# Nanobody replacements against a Clostridium AadA C-terminal domain

This site asks a binder to cover exposed hydrophobic side chains while also satisfying the polar and charged groups among them. It lies on the adenylyltransferase AadA C-terminal domain-containing protein from Clostridium, where leucine, valine, methionine and aromatic residues sit close to arginine, lysine and aspartate. The binder is a nanobody (VHH), numbered sequentially along its chain. All structures and binding effects described here come from computation, not experiment.

Target sequence: MYFDISNAREEIIELRMYTILNLCRVLYYLKENVICSKKEGGQWACSNLPKEYIKTVEKALNCYEKGEEANFNEKGLVNFADFIMNNIDNYFNSEVK

Starting nanobody: EVQLVESGGGLVQPGGSLRLSCTASGMIDGMSIMGWYRQAPGNQRELAATILSNGFAIYADSVKGRFTISRDKNTVYLQMNSLKPEDTAVYYCHLVIWQDSDDVYEYWGQGTQVTVSS

In silico complex, binder last:
């Protein structure tokens, strides 16, 4: 854990950026059996996820690659995480009858 | 280097239960998934169950409701209930680690035999 007790806004934003990009990496791995970097995971997500999630990923990529400030909406992060987890579940547990 | 130590396999009658465990001997730093794939003779290796480091569990449809995966840091457990002959397979522990440094590591156990036979 590299958090310190001073806890800056940038550290909180950085943690959320890593979470978004790592979830993209997990989903890419599970869907296509591809091991990728955070950049590659985010780029794949921008090309493969529904439109309402792409802006969240784009913010994370811009923060990661360019040092841009990102303002992540808490509800948007939860919705993104829920989407990813449901997608993972659907790939393994399709209810085709 | 991470090593996976599996245990808990064996021979059991239909309807019986087994509990598999797998412990990673190294440091898991970052996001990870840990669980089991299984391979019956003549078949491709397939997911049985896996769990993300945040606790989100994923099950194959064929085991849903009968198997329960859980995780305590470096150790993952698979409780297998209501076992059927079609669950007979070698079960391989599987770990993938997405490190914050963009490195990704994938590990497989040596496998443990589960045999469901009357």
């Amino acid at each position: 854990m590299y958090f310190d007790i001073s806890n800056a806004r940038e550290e909180i934003i950085e943690l959320r950026m890593y979470t978004i990009l790592n979830l993209c990496r997990v989903l890419y791995y599970l869907k296509e059996n591809v091991i990728c970097s955070k950049k590659e995971g985010g780029q794949w997500a921008c090309s493969n996820l529904p439109k309402e999630y792409i802006k969240t990923v784009e913010k994370a990529l811009n923060c990661y690659e360019k040092g841009e400030e990102a303002n992540f909406n808490e509800k948007g992060l939860v919705n993104f995480a829920d989407f990813i987890m449901n997608n993972i579940d659907n790939y393994f547990n399709s209810e085709v009858k | 280097e991470v090593q996976l130590v599996e245990s808990g396999g064996g021979l059991v009658q239909p309807g019986g239960s087994l509990r598999l465990s797998c412990t990673a001997s190294g440091m898991i730093d970052g996001m990870s998934i840990m669980g089991w794939y299984r391979q019956a003779p003549g078949n491709q290796r397939e997911l049985a169950a896996t769990i993300l480091s945040n606790g989100f569990a994923i099950y194959a449809d064929s085991v849903k409701g009968r198997f329960t995966i859980s995780r305590d840091k470096n150790t993952v457990y698979l409780q297998m209930n209501s076992l059927k002959p079609e669950d007979t397979a070698v079960y391989y522990c599987h770990l993938v680690i997405w490190q914050d440094s963009d490195d990704v590591y994938e590990y497989w156990g040596q496998g443990t035999q589960v045999t469901v036979s009357s």

In the starting model, the binder's CDR1 meets target Asn22, Leu23, Val26 and Tyr29. CDR2 and the nearby framework cover the target helix from Met85 to Asn93, while CDR3 reaches target Arg25, Tyr29, Lys38 and Tyr64. Each mutant is made from, and compared with, the current lead.

## Ser101→Phe

Ser101→Phe is predicted to be harmful. The CDR3 serine only grazes target Lys38, and with phenylalanine the complex cannot be modelled reliably. A bulky ring may not fit here, and the starting design remains the current lead.

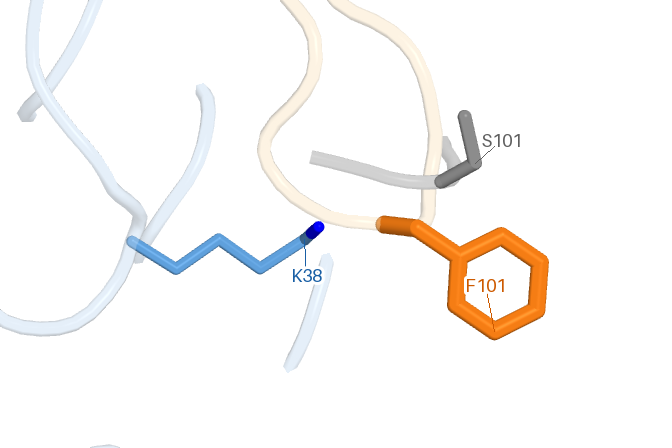
Ser101→Phe beside target Lys38, with the old side chain gray, the new one orange and target residues blue. Dashes in these pictures mark polar contacts in a single prediction; some don't hold up in repeat predictions, and the text doesn't count them.

## Phe56→His

Predicted binding is much stronger with Phe56→His. This CDR2 position keeps its contact with target Met85 and adds a hydrogen bond to target Asp89, although binder Asp61 loses a backbone bond to target Asn93. A ring that can donate a hydrogen bond probably suits this boundary between nonpolar and acidic surface. The mutant becomes the current lead.

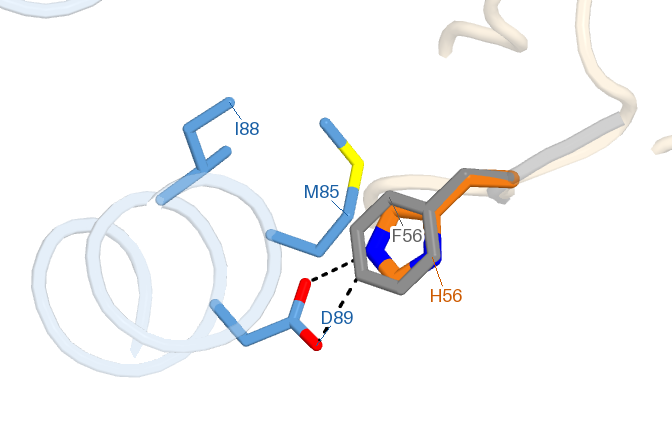
Phe56→His with target Met85, Ile88 and Asp89.

## Ile33→Leu, Ile58→Trp, Trp98→Tyr and Asp100→Asn

This mutant is predicted to bind better, and all four replacements carry forward. In CDR2, Ile58 touches target Ile88 and Phe92; tryptophan also covers target Leu30 and Met85 and hydrogen-bonds to Asp89. In CDR1, Leu33 adds target Leu30 to its Tyr29 contact. In CDR3, Tyr98 trades target Tyr29 for Asn22, and Asn100 loses a bond to that asparagine. Broader hydrophobic coverage is a plausible explanation, but no single replacement can be credited.

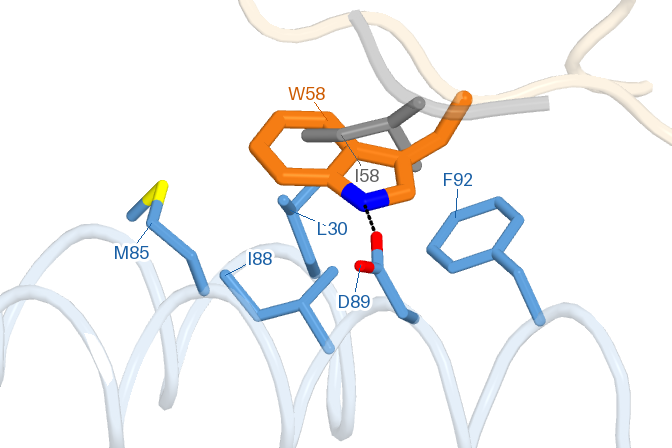
Ile58→Trp with target Leu30, Met85, Ile88, Asp89 and Phe92.

## Leu33→Ile, Tyr98→Asp and Asp102→Ser

Together, these replacements are expected to hurt badly and are dropped. No dependable complex emerges. In the current lead, Tyr98 rests against target Asn22, Arg25 and Val26, while Asp102 pairs with target Lys38 and hydrogen-bonds to target Tyr64. Removing both the ring and that carboxylate may leave CDR3 poorly anchored.

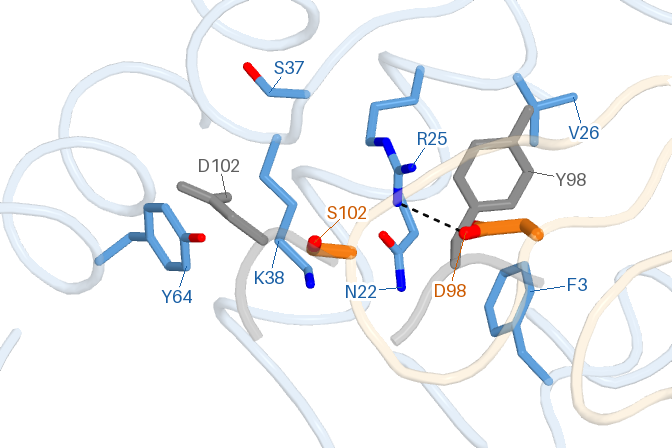
Tyr98→Asp and Asp102→Ser with target residues including Arg25, Val26, Lys38 and Tyr64.

## Leu52→Met, Tyr59→Ile and Tyr98→Ile

Predicted binding is greatly reduced, so the current lead stands. In CDR2, Met52 keeps target Met85 but loses Val26, and binder Met31 separates from target Leu23. Ile98 reaches the same residues as tyrosine, and position 59 still only brushes target Phe92. Looser hydrophobic packing may contribute, though these modest changes do not explain so large a drop.

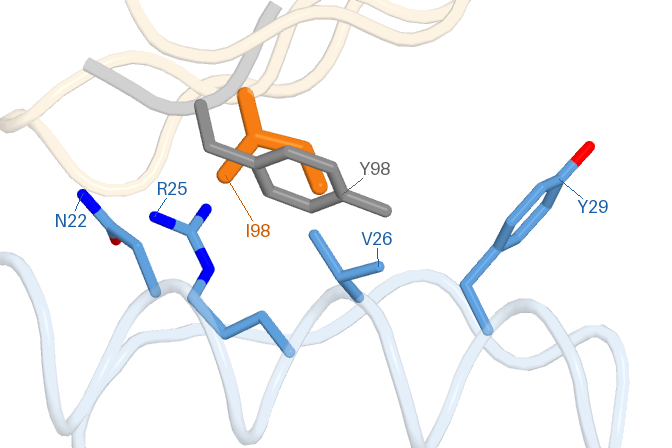
Tyr98→Ile with target Asn22, Arg25, Val26 and Tyr29.

## Ser32→Thr, Leu33→Ile, His56→Phe and Trp58→Ile

This combination is predicted to bind far worse and is set aside. The nanobody shifts, leaving Ile58 with only target Leu30, and neither position 56 nor 58 bonds to target Asp89. Framework Leu47 leaves target Phe92, while Thr32 gains just a glancing contact with target Tyr2. Weaker CDR2 anchoring probably contributes.

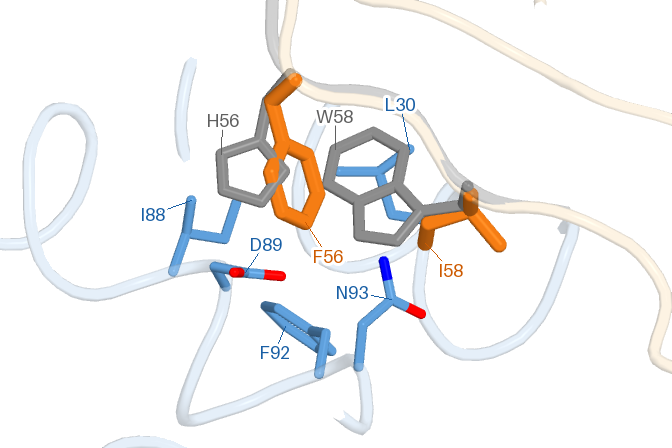
Trp58→Ile and His56→Phe near target Leu30, Ile88, Asp89 and Phe92, with the old binder laid onto the new pose.

## Asp102→Glu

Predicted binding is essentially unchanged by Asp102→Glu, and aspartate stays. The longer side chain loses the salt bridge to target Lys38 and the bonds to target Arg25 and Tyr64, retaining a backbone bond to Lys38. Binder Tyr98 and Gln99 gain backbone bonds to target Asn22 and Lys38, respectively, which may compensate.

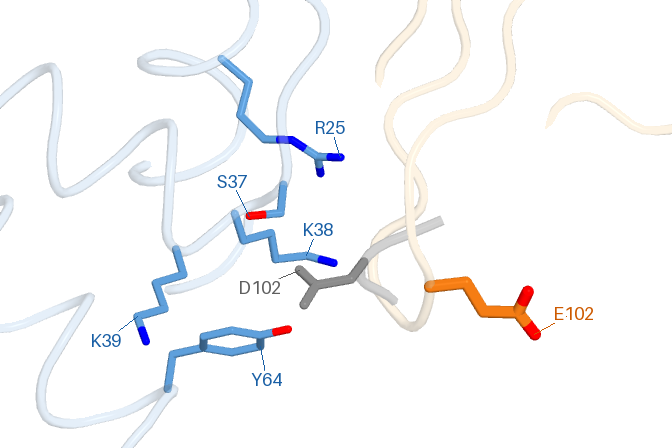
Asp102→Glu with target Arg25, Ser37, Lys38, Lys39 and Tyr64.

## Ile28→Leu, Val96→Ile and Ser101→Pro

These replacements are expected to help, and the mutant takes over as the current lead. In CDR3, Val96 hardly reaches target Tyr29, whereas isoleucine lies against both Tyr29 and Ile35. Pro101 adds contact with target Tyr18 and a backbone bond to target Tyr64. Binder Asn100 now bonds to target Asn22, and the Asp102 salt bridge moves from target Lys38 to Arg25. Position 28 makes no lasting contact either way. Fuller packing and a stiffer loop could both contribute, but their effects are not separated.

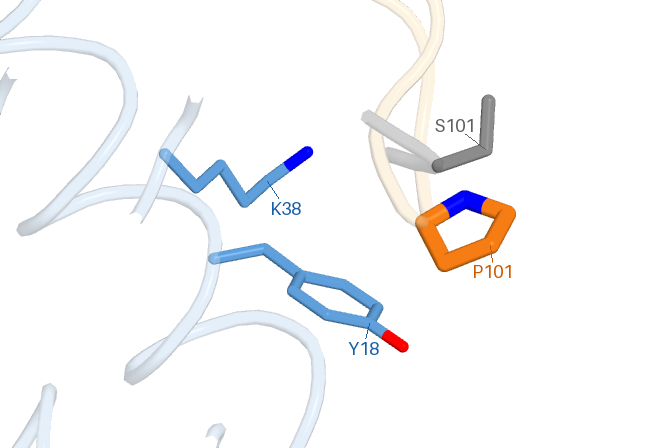
Ser101→Pro with target Tyr18 and Lys38.

## Tyr59→Leu

On its own, Tyr59→Leu is predicted to be very harmful and is not kept. The tyrosine only skims target Phe92, and leucine settles against target Tyr91. However, binder Trp58 loses target Met85 and Asp89, and binder Leu47 loses target Phe92. Tyr59 may therefore matter by positioning its neighbours.

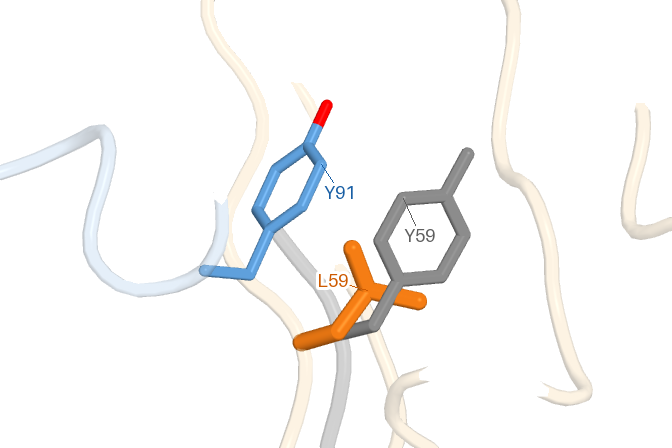
Tyr59→Leu beside target Tyr91.

## Asn54→Pro

With Asn54→Pro, predicted binding is much weaker, and asparagine is retained. Its own contact with target Met85 is marginal, yet proline shifts the whole pose. Binder Trp58 loses target Ile88, Leu47 leaves target Phe92, and Asp61 loses its salt bridge to target Lys97. Proline's restricted backbone may distort CDR2.

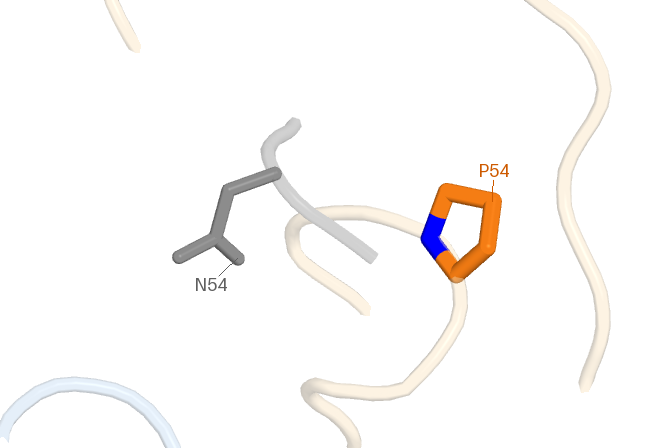
Asn54→Pro, with the old binder laid onto the new pose and no target residue close enough to draw.

## Tyr98→Gly, Asp102→Gln and Asp103→Ala

The mutant is predicted to bind much worse and is discarded. Its placement on the target is uncertain. Glycine removes the ring covering target Asn22, Arg25 and Val26, while the other replacements remove negative charges near target Arg25. Either loss could unsettle CDR3.

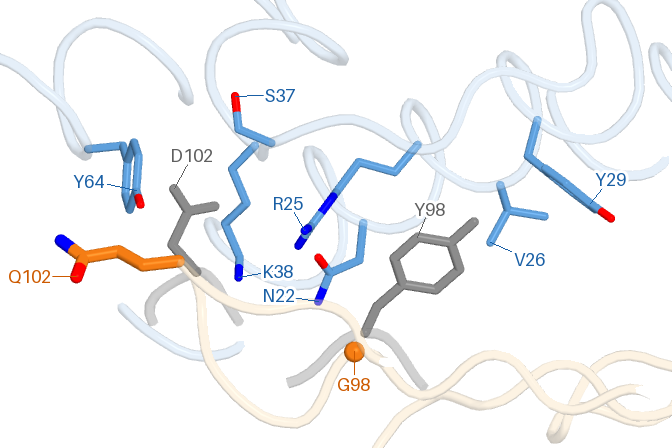
Asp102→Gln and Tyr98→Gly near target Arg25, Val26, Lys38 and Tyr64, with the mutant laid onto the earlier design's pose.

## Trp58→Tyr, Tyr59→His and Asp102→Tyr

Predicted binding is sharply reduced, leaving the current lead in place. Of tryptophan's target partners, Tyr58 keeps only Phe92, and His59 makes no persistent contact. Tyr102 touches target Tyr64 but loses the interactions with target Arg25 and Lys38. Both CDR2 and CDR3 appear to lose their grip, so the cause cannot be narrowed down.

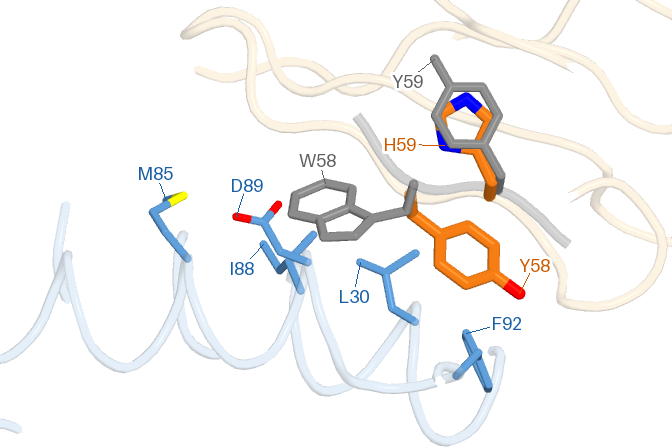
Trp58→Tyr and Tyr59→His with target Leu30, Met85, Ile88, Asp89 and Phe92.

## Leu33→Phe, Tyr98→Thr, Gln99→Lys and Glu106→Gly

This set is expected to hurt severely and goes no further. The model finds no trustworthy binding arrangement. Phenylalanine may crowd the space that leucine fills against target Val26, Tyr29 and Leu30, and threonine offers less surface than Tyr98. Lysine adds positive charge near target Lys38, while glycine removes a side chain that touches target Ile35.

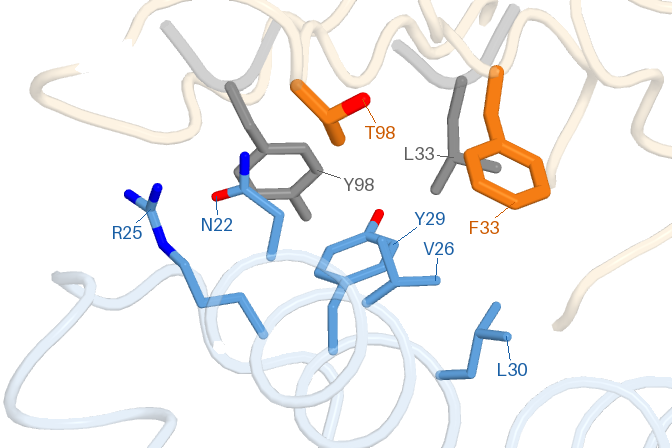
Tyr98→Thr and Leu33→Phe with target Asn22, Arg25, Val26, Tyr29 and Leu30.

## His56→Phe, Trp58→Ile, Asn100→Asp and Pro101→Ser

Restoring these starting residues is predicted to be very harmful, so the current lead is kept. Phe56 touches target Met85 just as histidine does, but Ile58 loses target Met85, Asp89 and Phe92. Positions 100 and 101 both let go of target Tyr18. A regained salt bridge from binder Asp102 to target Lys38 apparently cannot offset the lost packing.

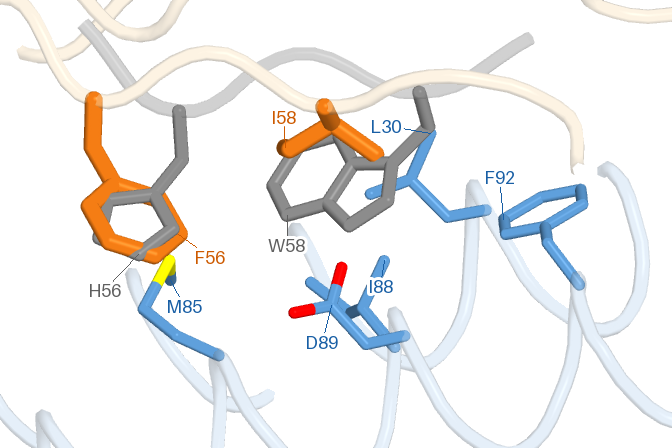
Trp58→Ile and His56→Phe with target Leu30, Met85, Ile88, Asp89 and Phe92.

## Met31→Phe, Ala57→Thr, Ile96→Leu and Asn100→Asp

Predicted binding is far weaker, and none of these is adopted. Phe31 and Leu96 keep their predecessors' partners, Thr57 grazes target Asp89, and Asp100 forms a salt bridge with target Lys38. Yet the pose moves, separating binder Trp58 from target Met85 and Asp89, and Leu47 from target Phe92. Altered side-chain shapes may disturb the overall fit even where local contacts survive.

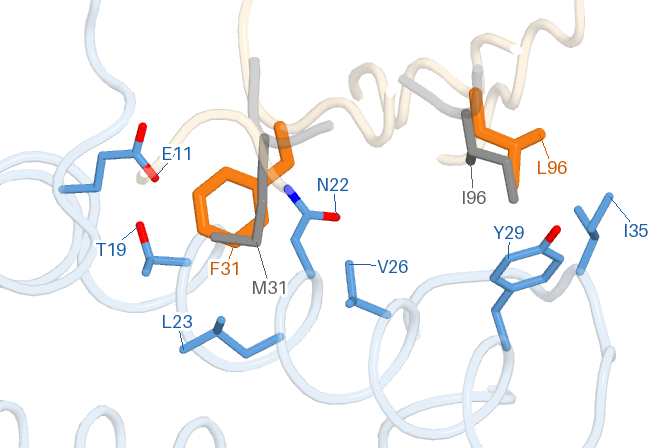
Met31→Phe and Ile96→Leu with target residues including Asn22, Leu23, Val26, Tyr29 and Ile35.

## Trp58→Arg

Trp58→Arg alone is predicted to bind far worse, and tryptophan stays. Arginine could in principle pair with target Asp89, but no credible complex results. A flexible, charged side chain is probably a poor substitute for the broad ring covering target Leu30, Met85, Ile88 and Phe92.

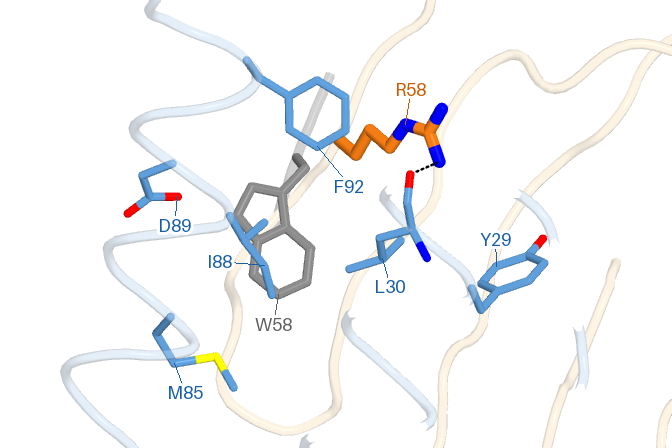
Trp58→Arg with target Tyr29, Leu30, Met85, Ile88, Asp89 and Phe92.

## Tyr59→Glu, Gln99→Glu and Val104→Phe

These replacements are expected to hurt and are left out. Each keeps its previous contact: position 59 faintly with target Phe92, 99 through a backbone bond with target Lys38, and 104 with target Ile35. Binder Tyr98 loses target Asn22 and Pro101 loses target Tyr18, suggesting that CDR3 sits less snugly.

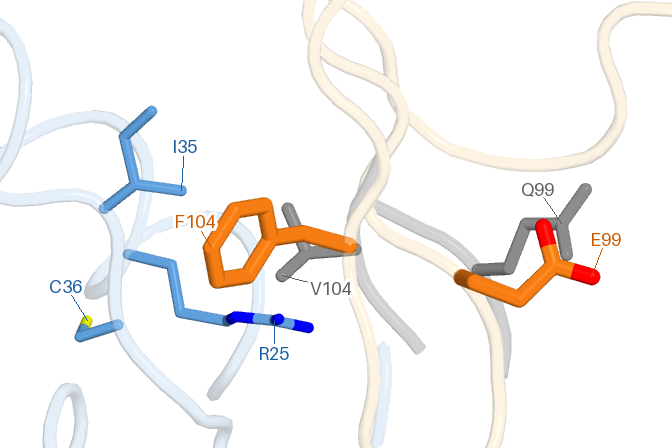
Val104→Phe and Gln99→Glu with target Arg25, Ile35 and Cys36.

## Met31→Ile, His56→Phe, Trp58→Ile and Pro101→Ser

Here predicted binding is heavily reduced, and the current lead holds. Ile31 trades target Val26 for Thr19, Ile58 loses target Met85 and Asp89, and Ser101 loses target Tyr18 and Tyr64. Phe56 spreads onto target Ile88 and Asp89 but cannot donate a side-chain hydrogen bond, so the acid may be covered without a partner.

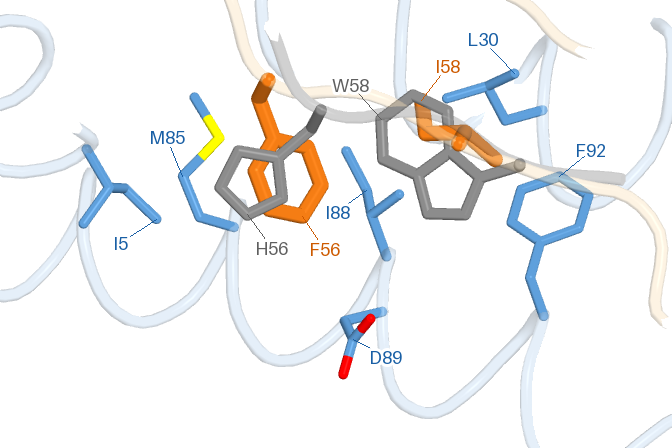
Trp58→Ile and His56→Phe with target residues including Leu30, Met85, Ile88, Asp89 and Phe92.

## Tyr98→Arg, Asn100→Asp, Asp102→Asn and Val104→Pro

This mutant is predicted to bind much worse and is not taken forward. It cannot be placed on the target with confidence. Arg98 would bring positive charge beside target Arg25 just as Asn102 removes that residue's salt-bridge partner. Asp100 and Pro104 may further disturb the loop near target Lys38 and Ile35.

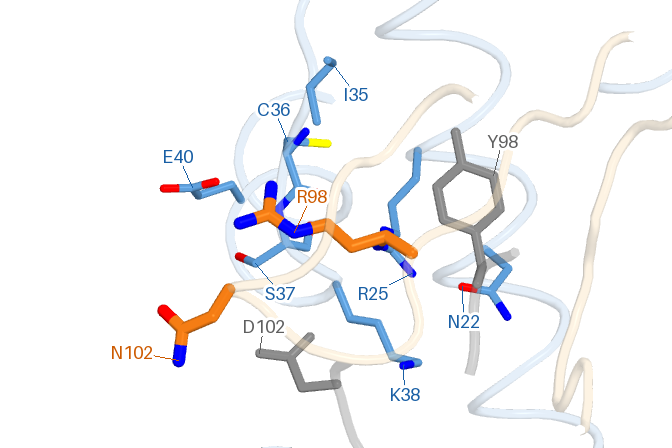
Tyr98→Arg and Asp102→Asn with target residues including Asn22, Arg25, Ile35 and Lys38.

## The resulting design and what the site favors

The best design overall carries Ile28→Leu, Ile33→Leu, Phe56→His, Ile58→Trp, Val96→Ile, Trp98→Tyr, Asp100→Asn and Ser101→Pro. It is predicted to bind far better than the start, with a confidently modelled interface.

Final nanobody: EVQLVESGGGLVQPGGSLRLSCTASGMLDGMSLMGWYRQAPGNQRELAATILSNGHAWYADSVKGRFTISRDKNTVYLQMNSLKPEDTAVYYCHLIIYQNPDDVYEYWGQGTQVTVSS

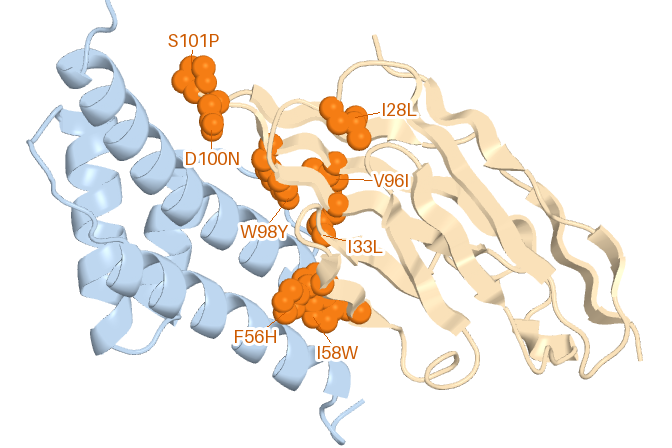
The whole final complex, with the target pale blue, the binder pale orange and side chains that differ from the start as orange spheres.

The predictions favor a broad aromatic side chain with a hydrogen-bond donor at binder position 58. Tryptophan covers target Leu30, Met85, Ile88 and Phe92 while bonding to Asp89. Histidine is preferred to phenylalanine at 56, although its own Asp89 bond is absent from the final model. Binder Met31, Leu33, Leu47, Leu52 and Ile96 supply aliphatic packing around target Val26, Tyr29, Leu30 and Phe92.

In CDR3, the predictions favor an aromatic residue at 98 over target Arg25 and Val26, Asn100 and Pro101 against target Tyr18, and an acid at 102 near target Arg25 and Lys38, where glutamate is predicted to be harmless. Most of these preferences rest on combined replacements and are less certain individually.

The clearest things to avoid are arginine at 58, leucine at 59, proline at 54 and phenylalanine at 101, each predicted to be harmful alone. The last three occupy positions with little direct target contact beforehand, so a lightly engaged residue is not necessarily free to change.